Mutating a minibinder against a bacterial DUF4406 protein

The target is a bacterial DUF4406 domain-containing protein.

Target sequence: MGGCKIKERIYISGAITGTFDYIDRFAKAQKRLEEQGYSVINPVSVNSAMPNDTSYEEYMEMAFTMLGMCGSIYMLSGWEKSCGANREYGYALAKDKIIIMEEAE

Starting binder sequence: MTVRERLEKLREGLLEAKAEMLKKEGNAFHARIAIESVDELLEGPEKISNETLDRIAEYIKKNYKKLGYEDAAKAVEERFR

The predicted pose of the binder on its target:
Amino acid sequence: MGGCKIKERIYISGAITGTFDYIDRFAKAQKRLEEQGYSVINPVSVNSAMPNDTSYEEYMEMAFTMLGMCGSIYMLSGWEKSCGANREYGYALAKDKIIIMEEAE
Amino acid sequence: MTVRERLEKLREGLLEAKAEMLKKEGNAFHARIAIESVDELLEGPEKISNETLDRIAEYIKKNYKKLGYEDAAKAVEERFR
């Protein structure tokens, strides 16, 4: 429909395995980004709906598809220790996406 | 109890939480991730404090409740401590 205001779409990237607070951290980031006017893709929400036998590589294929839909990527602090987040960061660099870093506290 | 023994109890609770999630949704993503993360602590040289472990268990229980996995949260609570 004509006349819709297009929000910038942003993908949240960060460590999941090896952490215990990722549900909360991704949710807080999503809320904050939505308040700033972003349309947010939160991969934790998407991944948690997948069948129990979904493989790591299938999750990564989904991640690249979702990130490919976004003009921006939001890197949660601590992302550097995550293999998946490093792969997403490399993809974002290669595709000239806008990269935004969460400030560490 | 040692921190390692407490981590093993947490893992037992998470295995039961996984079963509860599978029963409810057919999906146990969060419990699988938590078990993998506990296994990394058990296998690695990193030592964590009892305070950190308490905080971890609280994050897990709180988030499972928020997501509607009450029985999974109870399973963790019953096995841990």

Every structure and every effect on binding described here comes from computation rather than experiment.

Variant 1. L41F/I56Y is a predicted loss for binding. Binder Leu41 in helix 2 and Ile56 in helix 3 both rest against target Phe20, and so do their aromatic replacements. The added bulk finds no new partner and may crowd the ring, although the two mutations cannot be judged separately. The starting design remains the running best.

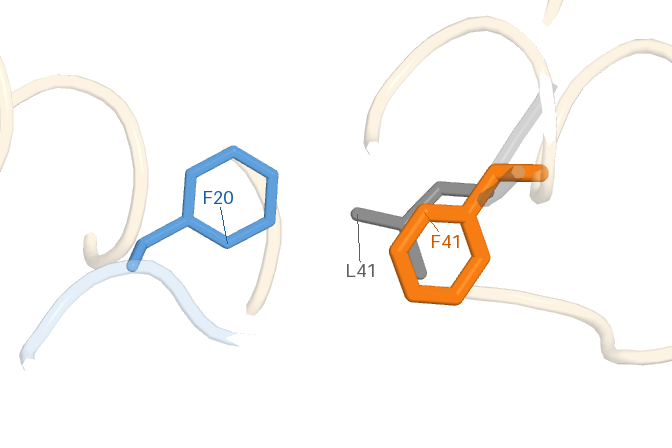
L41F is shown beside target Phe20, with the old side chain gray, the new one orange and the target blue. These views use one predicted model apiece and draw its polar contacts as dashes; the text counts only contacts that most of the models share.

Variant 2. After V38F, the binder is expected to show a loss in affinity relative to the running best. This helix 2 position meets target Phe20 with either side chain, but binder Leu41 now loses its contact with that residue. The larger ring probably disturbs the shared packing, and Val38 stays.

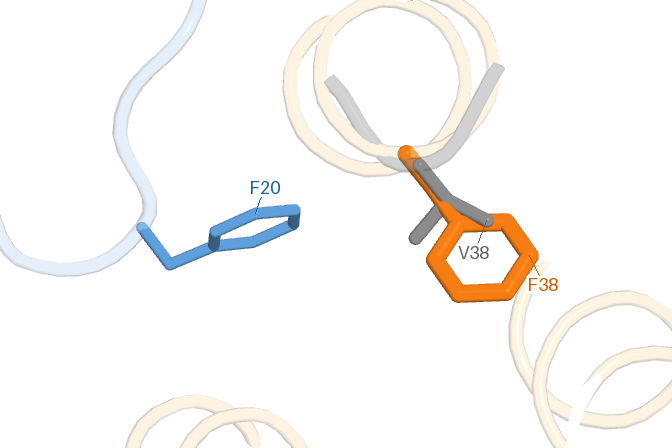
V38F is shown with target Phe20.

Variant 3. Swapped into the running best, R32T/S37M/L67F severely impairs predicted binding. In helix 2, binder Arg32 hydrogen-bonds to target Asn52 and Tyr59, and binder Ser37 to the backbone of target Gly18 and Thr19. Binder Leu67, in helix 3, only grazes target Ile23. The variant cannot be placed reliably on the target and is dropped. Lost hydrogen bonds are a plausible cause, but no single mutation can be blamed.

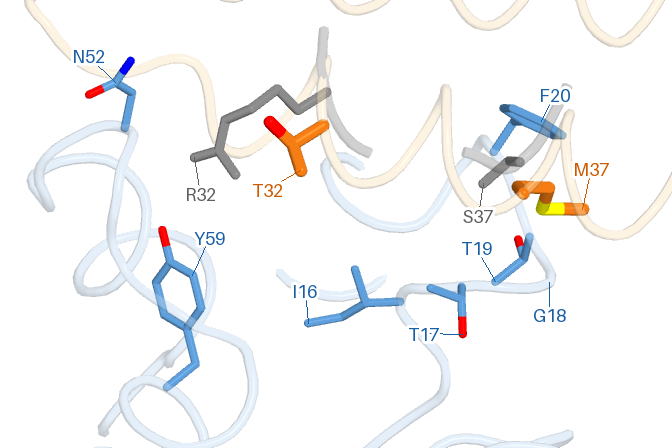
S37M and R32T appear with target residues Ile16 to Phe20, Asn52 and Tyr59.

Variant 4. Introduce L22I/N63K and the result is an improvement in predicted binding. Binder position 22, in helix 1, keeps touching target Asn52. In helix 3, Lys63 retains asparagine's contact with target Ile23 and forms a salt bridge to target Asp24, replacing the one from binder Lys66. Binder Arg32 shifts its hydrogen bonds to the backbone of target Asn52 and Thr54, and binder Glu36 gains one to target Thr17. A better-placed charge may contribute, though neither mutation is tested alone. Both enter the running best.

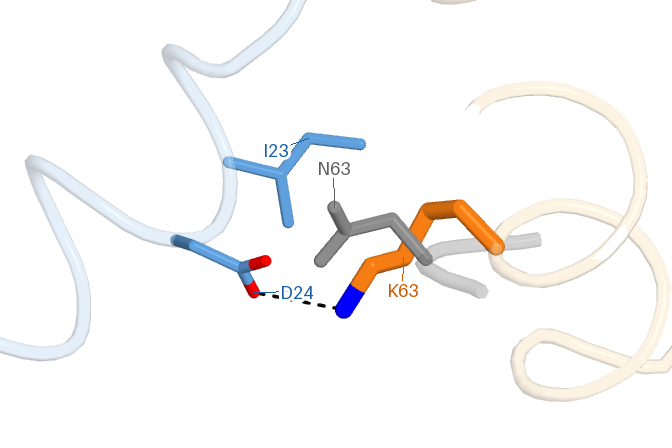
N63K is shown with target Ile23 and Asp24.

Variant 5. Relative to the running best, S37I makes the modelled interaction much weaker. Isoleucine lies against target Thr19 and Phe20 but has no hydroxyl to bond with the backbone of target Gly18 and Thr19. Binder Glu36 also loses its bond to target Thr17, and binder Lys63 its contact with target Ile23. This target loop appears to suit a small polar neighbor, and Ser37 stays.

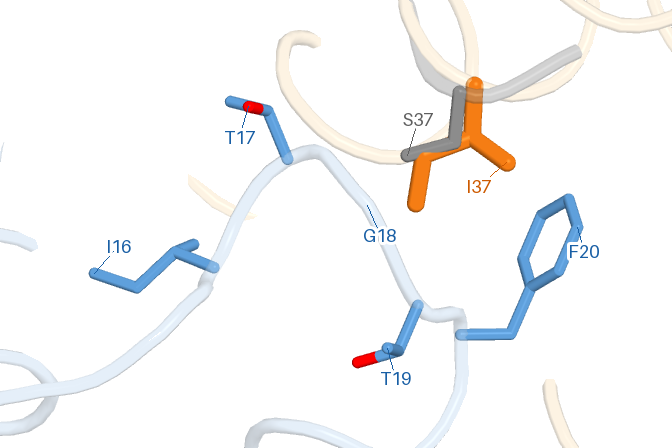
S37I is drawn beside the target loop from Ile16 to Phe20.

Variant 6. I33E is a large predicted loss for binding. Binder Ile33, in helix 2, nestles against target Ile16 and Tyr22, whereas the glutamate variant has no dependable bound arrangement. Burying a carboxylate on this largely nonpolar patch is probably costly, and the mutation is discarded.

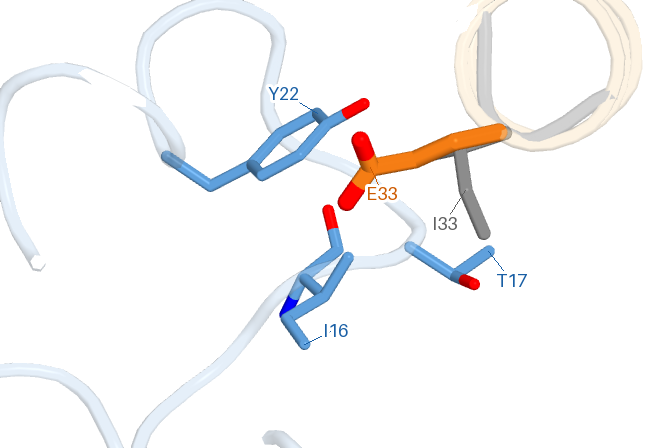
I33E is overlaid on the earlier design's pose, with target Ile16, Thr17 and Tyr22.

Variant 7. After M1Q/M21E/S37A, the binder is expected to show a steep loss in affinity. Neither the terminal Met1 nor Met21 in helix 1 touches the target consistently. Suspicion therefore falls on removal of the Ser37 hydroxyl, which bonds to the target backbone. The variant's placement is uncertain, however, and the other mutations could contribute. None is kept.

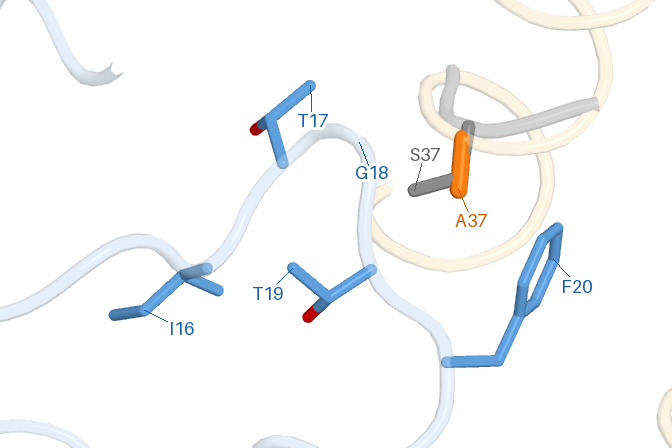
S37A is overlaid on the earlier design's pose, beside target residues Ile16 to Phe20.

Variant 8. Swapped into the running best, F29N greatly impairs computed binding. Binder Phe29, in helix 2, spreads its ring across target Asn47, Ser48 and Tyr59. The smaller, polar asparagine presumably cannot cover that surface, and no convincing complex emerges. Phe29 is retained.

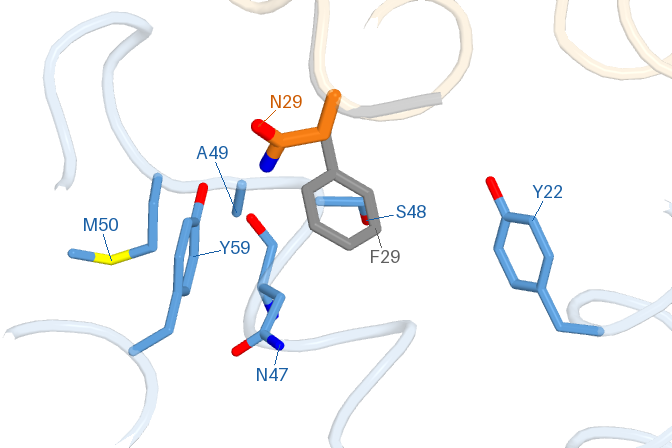
F29N is set on the earlier design's pose, among target residues including Asn47, Ser48 and Tyr59.

Variant 9. Introduce N27S and predicted binding improves. In the running best, binder loop residue Asn27 only brushes target Ser48, Met50, Pro51 and Asn52. Serine makes a hydrogen bond to the Ser48 backbone, and binder Arg32 gains packing against target Asn52. The shorter side chain seems to put its polar group at a more suitable distance. N27S joins the running best.

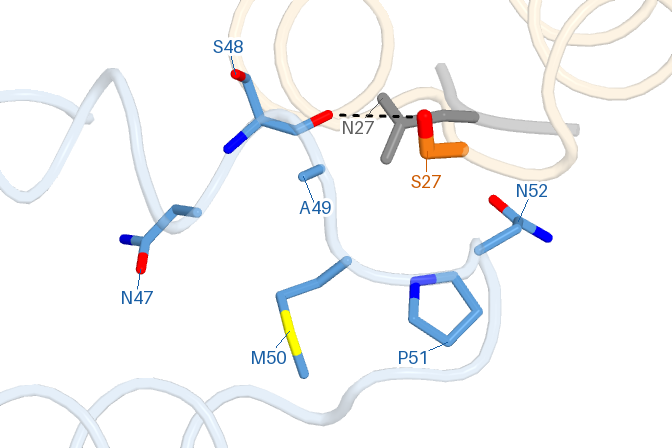
N27S is shown with target residues Asn47 to Asn52.

Variant 10. Relative to the running best, S27D/Y59F makes the predicted interaction far weaker. Binder Ser27 bonds to the backbone of target Ser48, while binder Tyr59 in helix 3 contacts target Phe20, Asp21 and Asp24 and hydrogen-bonds to the last. The variant lacks both hydroxyls and cannot be docked with confidence. Aspartate may be unwelcome near backbone carbonyls, but its effect is not isolated. Both mutations are dropped.

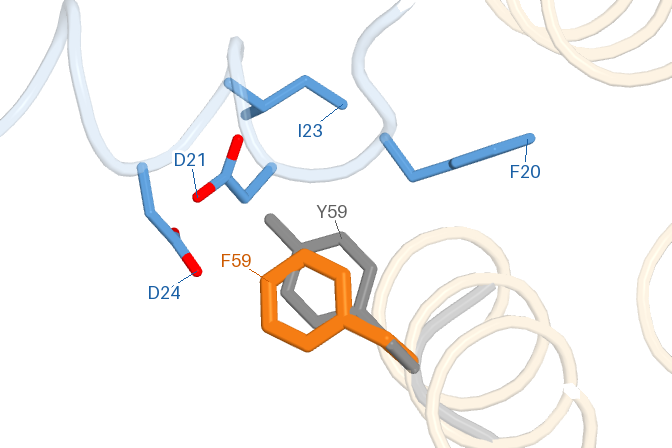
Y59F is overlaid on the earlier design's pose, with target Phe20, Asp21, Ile23 and Asp24.

Variant 11. G26T/R32Y/A34V is a large loss for modelled binding. Binder loop position 26 still bonds to target Asn52 through its backbone, binder Ala28 gains a similar bond, and Val34 in helix 2 meets target Phe20 more fully than alanine does. However, Tyr32 only skims target Asn52, forfeiting arginine's bonds to the Asn52 and Thr54 backbone. Binder Ile22 and Ile60 also lose contact with target Asn52 and Phe20, respectively. The losses apparently outweigh the gains, and the running best stands.

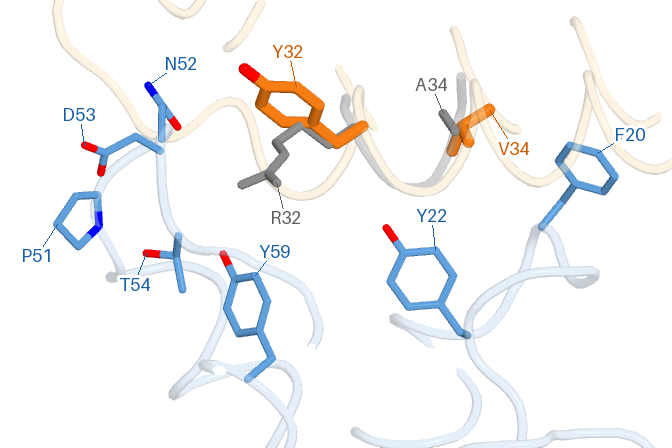
R32Y and A34V appear with target residues including Phe20, Asn52 and Thr54.

Variant 12. After F29L, the binder is expected to show much lower affinity than the running best. Leucine replaces the ring lying against target Asn47, Ser48 and Tyr59, and the binding geometry becomes uncertain. Hydrophobicity alone seems insufficient here, and Phe29 stays.

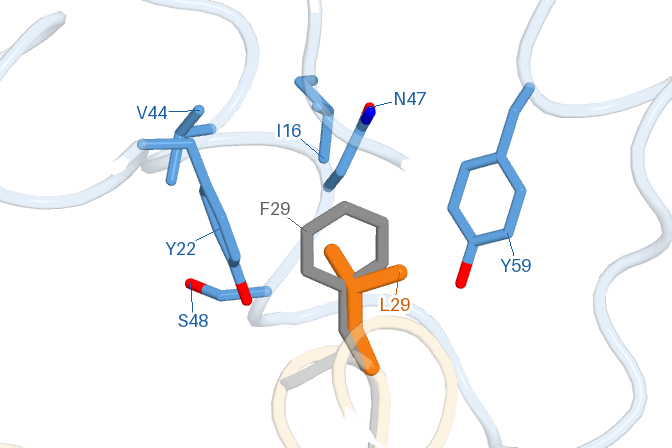
F29L is set on the earlier design's pose, near target residues including Asn47, Ser48 and Tyr59.

Variant 13. Swapped into the running best, E8L/Y59L leaves predicted binding about the same. Binder position 8, in helix 1, has no lasting target contact either way. Leu59 keeps the packing against target Phe20 and Asp21 but gives up tyrosine's contact and hydrogen bond with Asp24, suggesting that these are dispensable. Neither mutation is adopted here.

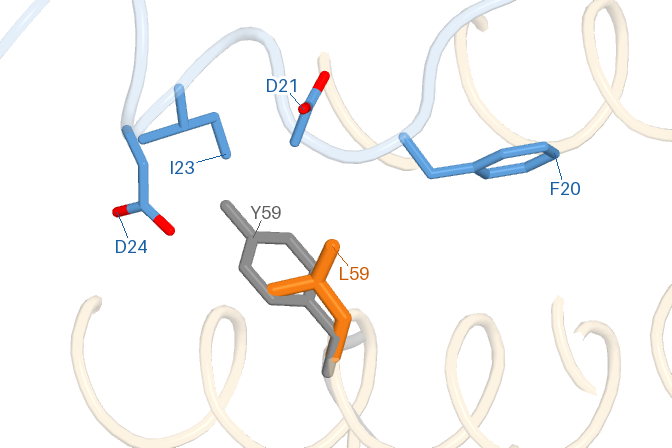
Y59L is shown with target Phe20, Asp21, Ile23 and Asp24.

Variant 14. Introduce G26V/F29T/I33Q and the result is a sharp decline in predicted binding. Binder Gly26 shares a backbone hydrogen bond with target Asn52, and valine may strain that loop. Polar side chains also replace binder Phe29, beside target Asn47, Ser48 and Tyr59, and binder Ile33, beside target Ile16 and Tyr22. No trustworthy complex results, and the causes cannot be separated. All three are discarded.

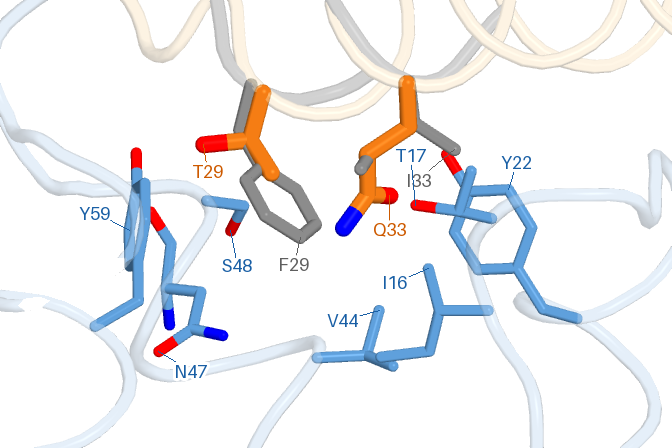
F29T and I33Q are overlaid on the earlier design's pose, with target residues including Ile16, Tyr22, Ser48 and Tyr59.

Variant 15. Relative to the running best, Y59L/K61I/K66E makes the computed interaction stronger. All three mutations lie in helix 3. Leu59 again touches target Phe20 and Asp21 without bonding to Asp24, against which binder Lys63 now packs. Positions 61 and 66 make no persistent target contact before or after, and Y59L is neutral alongside E8L, so the contacts do not clearly explain the gain. All three enter the running best.

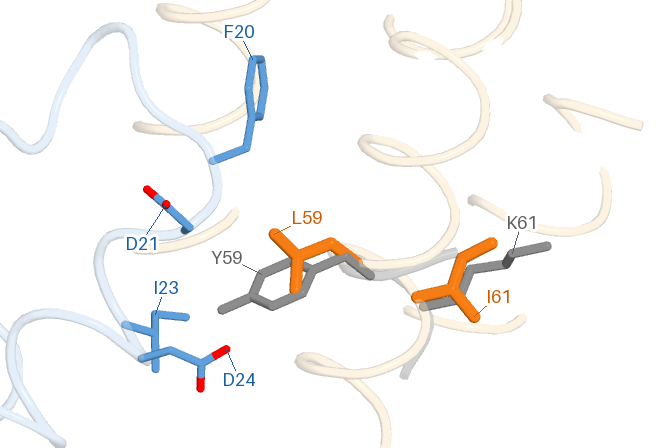
Y59L and K61I appear with target Phe20, Asp21, Ile23 and Asp24.

Variant 16. F29M is a predicted loss for binding. Methionine still reaches target Asn47, Ser48 and Tyr59, although binder Arg32 loses its packing against target Asn52. The long, flexible side chain may imitate the ring better than leucine or asparagine does, without matching its flat surface. Phe29 is kept.

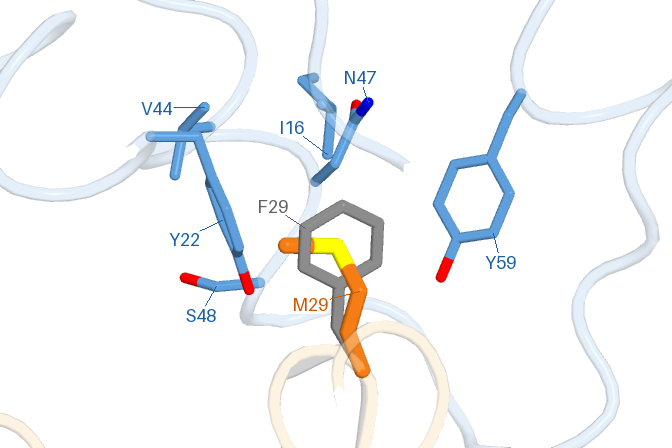
F29M is shown among target residues including Asn47, Ser48 and Tyr59.

Variant 17. After H30Q/E36F, the binder is expected to show a large loss in affinity. In helix 2, binder His30 hydrogen-bonds to target Tyr22 and fits against Tyr22, Ile23 and Ser48, while binder Glu36 touches target Thr17. The variant has no reliable placement and is dropped. Either losing the imidazole or adding a bulky ring beside Thr17 could be responsible.

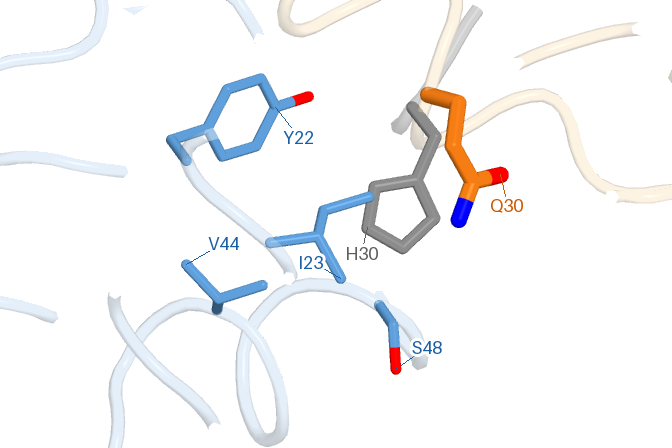
H30Q is shown with target Tyr22, Ile23, Val44 and Ser48.

The best design overall carries L22I/N27S/Y59L/K61I/N63K/K66E. It has a confidently modelled interface and is predicted to bind far better than the starting design.

Final binder sequence: MTVRERLEKLREGLLEAKAEMIKKEGSAFHARIAIESVDELLEGPEKISNETLDRIAELIIKKYKELGYEDAAKAVEERFR

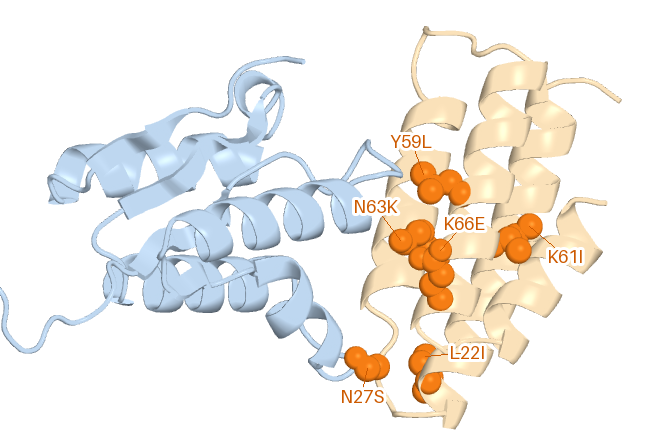
The whole final complex shows the target in pale blue and the binder in pale orange, with side chains that differ from the start as orange spheres.

The predictions favor a binder whose helix 2 carries the interface. Phe29 supplies an aromatic face for target Asn47, Ser48 and Tyr59, Ile33 a nonpolar surface for target Ile16 and Tyr22, and Ser37 a compact hydroxyl for the backbone of target Gly18 and Thr19. Binder His30 and Arg32 also seem worth preserving for their hydrogen bonds, although they are mutated only in combinations.

Around this core, the predictions favor serine at binder position 27 for bonding to the target backbone, and aliphatic side chains at 38, 41, 56, 59 and 60 around target Phe20, with tyrosine also tolerated at 59. Lysine at 63 appears to suit target Asp24. They disfavor aromatic bulk at 38 or at 41 and 56 together, a negative charge at 33, loss of the hydroxyl at 37, and every tested replacement of Phe29.